# An antibody Fv against the CobW C-terminal domain

## The starting interface

The starting design was an antibody Fv directed at the CobW C-terminal domain of zinc-regulated GTPase metalloprotein activator 1 from Dictyostelium discoideum. All structures and outcomes described here were computed, and none was tested at the bench.

Target sequence: IKSFIYKARRPFNSERLSNVIEKGSAVFGGVLRSKGFSWIASTPELIGMWNLAGVQMTILNYGYWLADLKPHEYPNLDLQKEIKKNWSEPFGDRRQELVFIGGNTMNQSLIESELNNCL

Starting design: VH: EVQLVESGGGLVQPGRSLRLSCTASGFKFSVQGMSWVRQAPGKGLEWVAEINIQVDTYHTEYAESVKGRFTISRDDSKSIVYLQMNSLRTEDTALYYCTRDSIYRLSDPPDLFPFMDVWGKGTTVTVSS VL: DIQMTQSPSSVSASVGDRVTITCRASQSIDNELNWYQQKPGKAPKLLIYAASNLQSGVPSRFSGSGSGTDFTLTISSLQPEDFASYFCQQSFQFPLTFGGGTKVEME

This is the structural model for those sequences.
Amino acid sequence: IKSFIYKARRPFNSERLSNVIEKGSAVFGGVLRSKGFSWIASTPELIGMWNLAGVQMTILNYGYWLADLKPHEYPNLDLQKEIKKNWSEPFGDRRQELVFIGGNTMNQSLIESELNNCL
Amino acid sequence: EVQLVESGGGLVQPGRSLRLSCTASGFKFSVQGMSWVRQAPGKGLEWVAEINIQVDTYHTEYAESVKGRFTISRDDSKSIVYLQMNSLRTEDTALYYCTRDSIYRLSDPPDLFPFMDVWGKGTTVTVSS
Amino acid sequence: DIQMTQSPSSVSASVGDRVTITCRASQSIDNELNWYQQKPGKAPKLLIYAASNLQSGVPSRFSGSGSGTDFTLTISSLQPEDFASYFCQQSFQFPLTFGGGTKVEME
Repeated sequence: IKSFIYKARRPFNSERLSNVIEKGSAVFGGVLRSKGFSWIASTPELIGMWNLAGVQMTILNYGYWLADLKPHEYPNLDLQKEIKKNWSEPFGDRRQELVFIGGNTMNQSLIESELNNCL
Repeated sequence: EVQLVESGGGLVQPGRSLRLSCTASGFKFSVQGMSWVRQAPGKGLEWVAEINIQVDTYHTEYAESVKGRFTISRDDSKSIVYLQMNSLRTEDTALYYCTRDSIYRLSDPPDLFPFMDVWGKGTTVTVSS
Repeated sequence: DIQMTQSPSSVSASVGDRVTITCRASQSIDNELNWYQQKPGKAPKLLIYAASNLQSGVPSRFSGSGSGTDFTLTISSLQPEDFASYFCQQSFQFPLTFGGGTKVEME
């Protein structure tokens, strides 16, 4: 079992990302699970919930980036640690942060290359 | 002050319908998910339904026990969430709470998960012949 | 669906006691487990989110631990206001599910 985290501070182009997802096991072969936050250019204010199990992928929008809310619109939570950890000007908290978990056949270099081509 | 106020509960016969309302105040309603959670007399908590924010349409989720019978909806201009309950059964008898669903962002590992950070006082639904 | 099994179903305790409540998930839910307190006649109140994080305003005598399938809520020194029911709830996947609850009552 191996894992890695893909991080980026640019939004994915929606069409290019769709093309990568359609490649399925050609890119994501050996991935058991992938989960995280995705920033999509077609809905740039919204957090995409990335969820990959085997070759089935879903991205659902479940909330706004904090950078797209005013402070009085924040959830009633102590978000100071999250802000300090993940905030980077000029992006705020907007980012790709995707965990991939897989076996020995998971190709990290290929996955990263394909995702970088969506930025 | 953040508040959720439920209304519309009552006594109904099995097979009938009832519509619950939950009025929200003190926060920006349109950027928050909302849920209904019920508690039968003397029993534990059961999540019933969730409605998320609007993208193109509203994403909804339902407990298996209510799927096809209950419909959650919202009116963001009025800050109201609704639960339309059709084909009611005696086992639907419960105190129904409205909840605000906050989504916490974990960065190690990255994940989003909902939790009910604000609860109303509830409205009672009794289904009895 | 992910089943959440809570134990014990009730516990009799005195002020000052250490109380431990456990919650077991039918599959791994990572750390996506929340704890709620419900006093008689009141709505539930969030205590702990993501297994171990205290919600704002919750006393430090409450703590949560665990990951995967086994989780624990601990009250280090029970106070009179802590006599209540406690529920765990998983947020890993829909449908969201609660444990059956644990009633902490005065001995």

Binder residues carry H: for the heavy chain or L: for the light chain, and target residues have no prefix. Numbering runs sequentially along each chain and follows no antibody scheme.

The heavy chain made most of the interface. CDR-H3 lay across the target's strands, with H:R105, H:P110 and H:L112 gathered around F37, while H:D108 and H:D111 formed salt bridges with K85 and K35, respectively. CDR-H2 covered the stretch from L60 to Y64, and H:K28 in CDR-H1 paired with E73. In the light chain, L:Q55 hydrogen-bonded to the backbone of N76.

Each candidate was built on the best design so far, called the current lead, and compared with it.

## Charged contacts and their surroundings

Once H:V55G, H:D108S and L:E32D were introduced, the predicted interaction with the target weakened. H:V55 had rested against L46 and N61, H:D108 had paired with K85 despite lying near the acidic E97, and L:E32 had grazed K35. The candidate had no reliable pose, so its new contacts were unknown. Losing a nonpolar side chain and a charge pair may have outweighed any relief from repulsion by E97. The starting design remained the current lead.

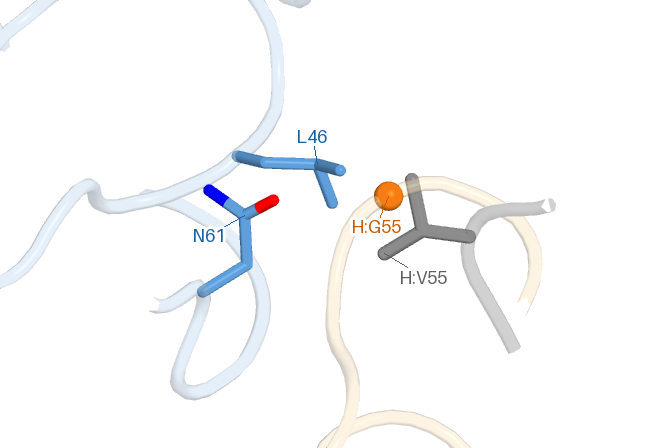
Close-up of H:V55G with L46 and N61, showing the old side chain in gray, the new one in orange and target residues in blue. In every panel, a dashed line is a polar contact in that particular model; the text follows the consensus of the predictions, so the two can differ.

According to the prediction, H:K28N, H:V31M, H:L106I and H:P110V made the binder worse at holding the target. H:K28 had supplied the charge facing E73, H:V31 had touched Y64 and L69, and H:L106 had only brushed F37. H:P110 had nestled among G36, F37, E97 and V99. No dependable pose emerged. Losing the lysine's charge or the proline's rigid ring could have mattered, but the effects could not be separated, and all four mutations were dropped.

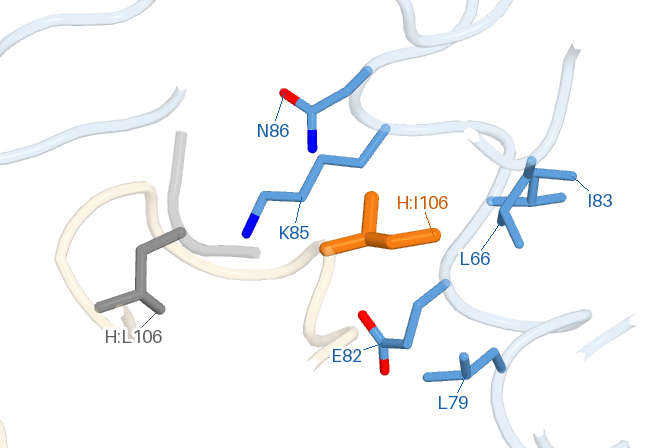
H:L106I with L66, L79, E82, I83, K85 and N86, with the previous binder superimposed on the new pose.

When it came to H:D111E, predicted binding stayed about where it was. The longer acid kept the salt bridge to K35 and also lay against that lysine. Elsewhere, H:Y104 reached E82 and H:R105 reached L79 and I83, while H:V31 left L69. The position apparently accepted either acid, and the current lead kept its aspartate.

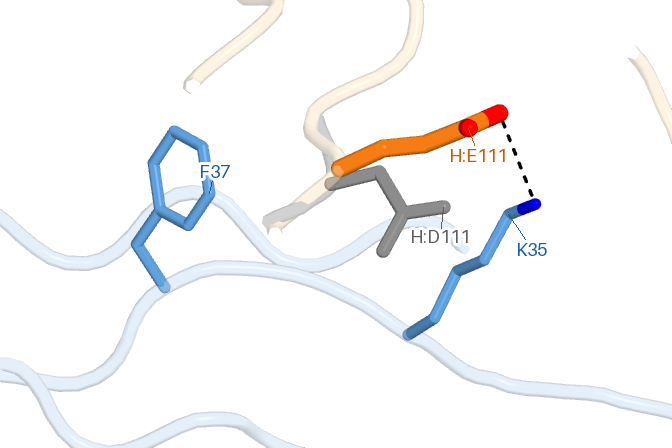
H:D111E with target residues K35 and F37.

The combination of H:K28F, H:V55Q, H:Y104F and H:D117Q was predicted to be unfavorable. It removed the positive partner of E73 and put a longer, polar side chain where valine had met L46 and N61. H:Y104 and H:D117 had made only glancing contact with L77 and N76, respectively. The complex could not be placed with confidence, which left the cause open, and the candidate was discarded.

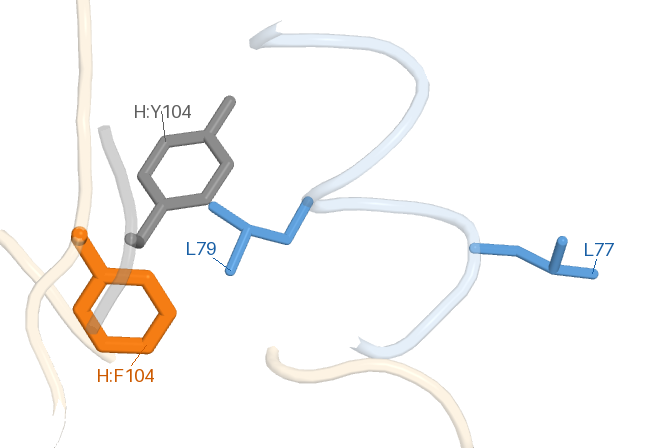
H:Y104F with target residues L77 and L79.

In the H:S107R variant, modelled recognition of the target was poorer. The serine had sat against K85 and hydrogen-bonded to it. Arginine would bring bulk and positive charge next to that lysine, a plausible cause of the loss, although there was no trustworthy pose to confirm it. Serine was retained.

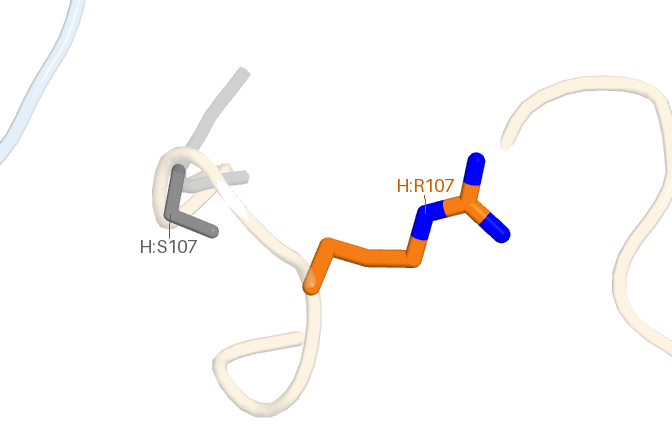
H:S107R, with the previous binder superimposed on the new pose and no target residues drawn.

## The surfaces around Y62 and F37

Once H:P114I was introduced, the predicted interaction strengthened greatly. The proline had made no consistent contact with the target, whereas isoleucine lay against Y62. In addition, H:I53 met L46, H:R105 formed a salt bridge with D93 and H:S107 hydrogen-bonded to N86, while H:L112 lost I47. A branched hydrocarbon suits an aromatic ring, and lifting proline's backbone restraint may also have let CDR-H3 settle differently. This candidate became the current lead.

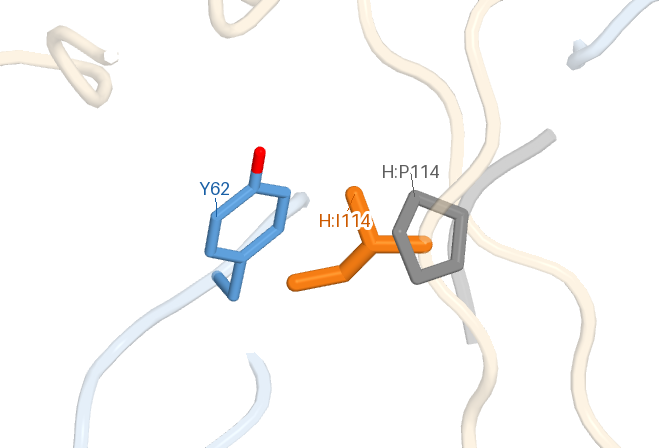
H:P114I with target residue Y62.

By the prediction, H:K28R, H:V31I, H:N52Q and H:L112I together made the binder better at holding the target. H:R28 preserved the salt bridge with E73, and H:I31 kept Y64 while exchanging L69 for E73. H:Q52 stayed on Y62, H:I112 stayed on F37 and M49, and H:S107 picked up a hydrogen bond to K85. Each mutation conserved the chemistry while changing length or shape, which suggested a refined fit, though none could be credited alone. All four were carried forward.

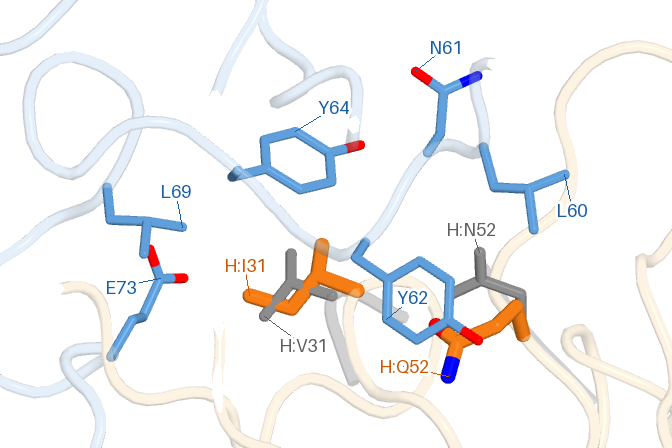
H:V31I and H:N52Q with L60, N61, Y62, Y64, L69 and E73.

As for H:G33A, H:Y104F and H:R105L, computed binding hardly moved. H:A33 added a contact with Y62, and H:F104 extended the old contact with L77 to L79 and E82. H:L105 kept F37 and I47 and gained W65. It gave up the arginine's salt bridges to E82 and D93, but also removed a positive charge near R95. Elsewhere, H:D56 engaged L60 and N61, while H:I31 left E73 and H:I53 left Y64. Gains and losses may have cancelled, and the current lead was unchanged.

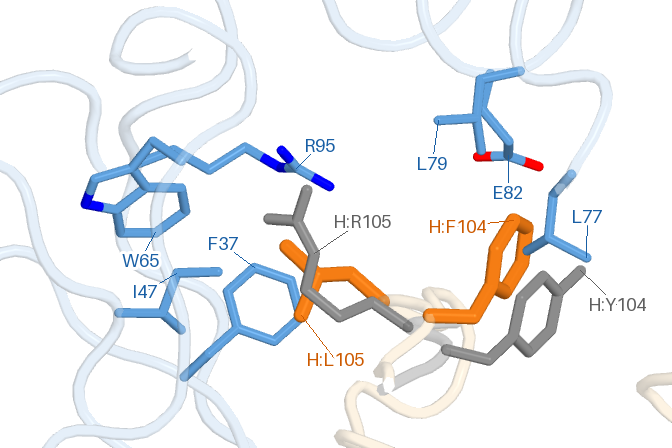
H:R105L and H:Y104F with F37, I47, W65, L77, L79, E82 and R95.

The set H:I31Y, H:V55T, H:R105M and H:I114W was predicted to be strongly unfavorable. H:Y31 kept Y64 but traded E73 for L69, and H:T55 moved from N61 to L46. H:M105 held F37 and I47 without the salt bridges, and H:W114 touched M49 as well as Y62. Despite new hydrogen bonds to P75 and Y62, H:I53 lost L46 and Y64, and H:Y104 lost L77. The larger aromatic side chains may have displaced neighboring loops, but no single cause was isolated. None of these mutations was kept.

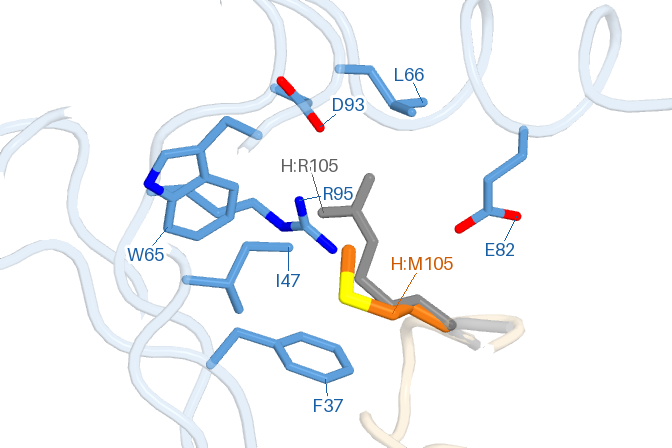
H:R105M with F37, I47, W65, L66, E82, D93 and R95.

In the variant carrying H:D101L, H:S102Q and H:R105L, predicted recognition was better. H:L101 just reached Y62, where aspartate had made no steady contact, and H:Q102 lay against P75, which serine had only grazed. H:L105 again exchanged salt bridges for a nonpolar seat on F37, I47 and W65, and H:Y104 gained E82. Leucine seemed to suit that patch, but it had also appeared in a neutral candidate, so the gain could be assigned only to the group. This became the current lead.

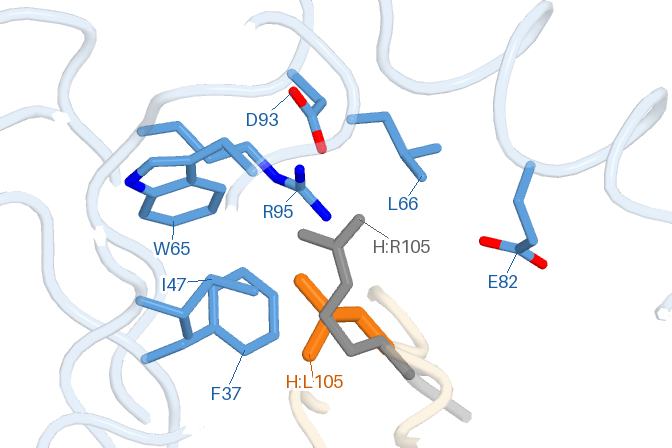
H:R105L with F37, I47, W65, L66, E82, D93 and R95.

With H:Q52N, H:Y104F and H:I114K introduced, the modelled interaction persisted essentially unaltered. H:N52 still touched Y62, but its hydrogen bond moved from that residue to the backbone of N61. H:F104 matched the tyrosine's contacts with L77, L79 and E82. H:K114 stayed against Y62, perhaps using its hydrocarbon stem much as isoleucine had. H:E50 and L:F94 lost contacts with Y62, and L:E32 lost a salt bridge to K35, without an evident net cost. The mutations were not adopted.

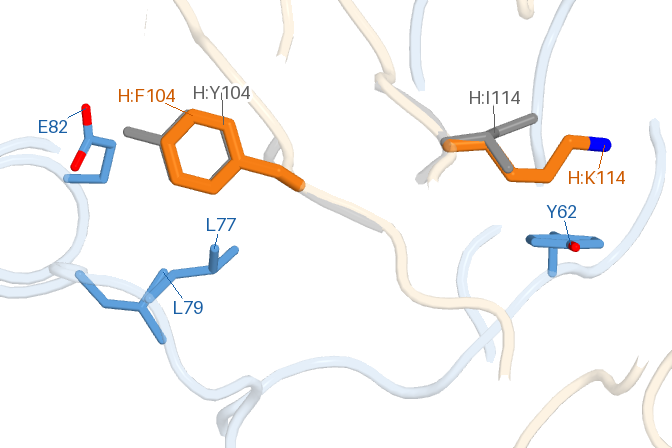
H:Y104F and H:I114K with Y62, L77, L79 and E82.

## The strands around G36 and the nearby helix

According to the prediction, H:I31A, H:Q52M and H:P110I made the binder far worse at holding the target. H:I31 had covered Y64 and E73, H:Q52 had hydrogen-bonded to Y62, and H:P110 had fitted among I5, G36, F37, E97, L98 and V99. Alanine has less reach, methionine lacks the amide, and isoleucine cannot reproduce proline's compact ring. Any of these could have contributed, and no reliable pose was available to distinguish them. The candidate was set aside.

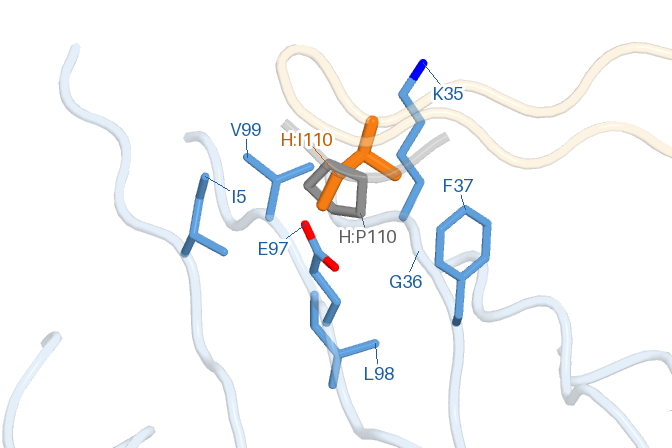
H:P110I with I5, K35, G36, F37, E97, L98 and V99.

When it came to H:Q54P, H:Y104F and H:L106S, predicted binding got slightly better. H:P54 brushed L46, where glutamine had made no lasting contact, and H:F104 kept L77, L79 and E82. H:S106 remained at the fringe of F37 and E82 and also grazed E97. H:I53 shifted from L46 to G63 and H:D111 settled against K35, while light-chain contacts with N76 and Y62 disappeared. These contacts did not clearly explain the small gain. All three mutations passed into the current lead.

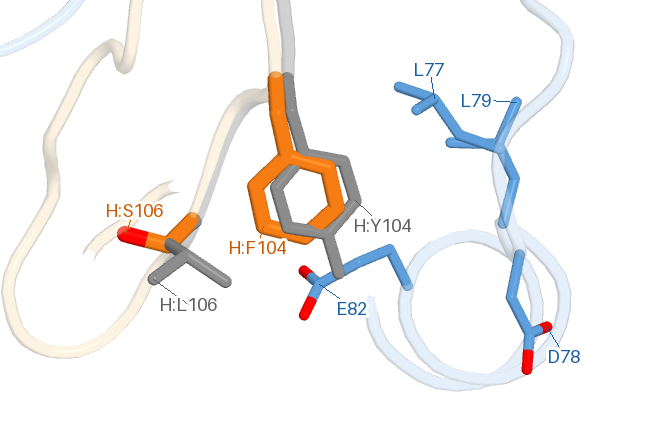
H:Y104F and H:L106S with L77, D78, L79 and E82.

For H:I112N, the prediction was no appreciable effect. Isoleucine had rested on F37 and M49. Asparagine kept M49 and hydrogen-bonded to the backbone of G36 and W50, so polar bonds may have made up for the lost nonpolar contact. Elsewhere, the binder added packing against E73, L69 and Y62 and gave some up at N61, L60 and P75. Isoleucine was retained.

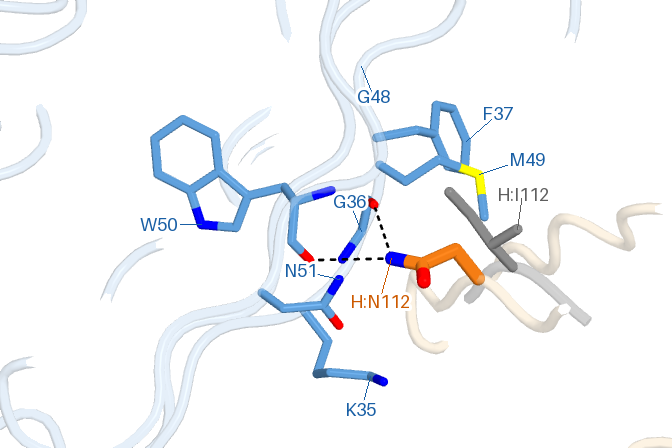
H:I112N with K35, G36, F37, G48, M49, W50 and N51.

## The interface as a whole

The best design overall was the candidate that added H:Q54P, H:Y104F and H:L106S. It also carried H:K28R, H:V31I, H:N52Q, H:D101L, H:S102Q, H:R105L, H:L112I and H:P114I, with the light chain unchanged. Its interface was modelled with confidence, and it was predicted to bind far better than the starting design.

Final design: VH: EVQLVESGGGLVQPGRSLRLSCTASGFRFSIQGMSWVRQAPGKGLEWVAEIQIPVDTYHTEYAESVKGRFTISRDDSKSIVYLQMNSLRTEDTALYYCTRLQIFLSSDPPDIFIFMDVWGKGTTVTVSS VL: DIQMTQSPSSVSASVGDRVTITCRASQSIDNELNWYQQKPGKAPKLLIYAASNLQSGVPSRFSGSGSGTDFTLTISSLQPEDFASYFCQQSFQFPLTFGGGTKVEME

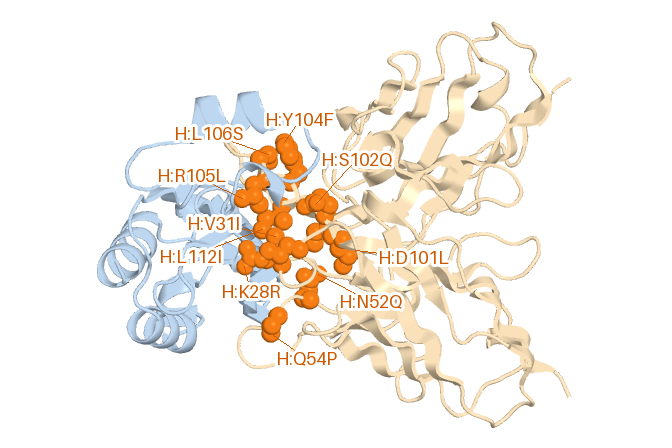
The whole final complex, with the target in pale blue, the binder in pale orange and side chains that differ from the start as orange spheres.

The predictions favored a binder that covered the target's aromatic and nonpolar surfaces, chiefly with CDR-H3. The clearest single gain came from replacing proline with isoleucine at H:114, against Y62, and lysine there was tolerated within a neutral combination. H:E50, H:Q52 and H:I103 also met Y62. Around F37, the favored arrangement had proline at H:110, leucine at H:105, and either isoleucine or a backbone-bonding asparagine at H:112. An aromatic ring at H:104, tyrosine or phenylalanine, covered L77 and L79, and medium-sized aliphatic residues at H:31, H:53 and H:55 lined N61 to Y64.

Around that core, the predictions favored complementary polar groups: a base at H:28 for E73, serine at H:107 near K85 and N86, aspartate at H:108 for K7 and K85, and either acid at H:111 for K35, which L:D30 and L:E32 also engaged. Arginine at H:107 was the one mutation shown to be unfavorable alone. Replacing H:P110 or H:V55, removing the charge at H:28 or H:108, and placing large aromatics at H:31 and H:114 occurred only in unfavorable combinations, so the predictions argued against them less directly.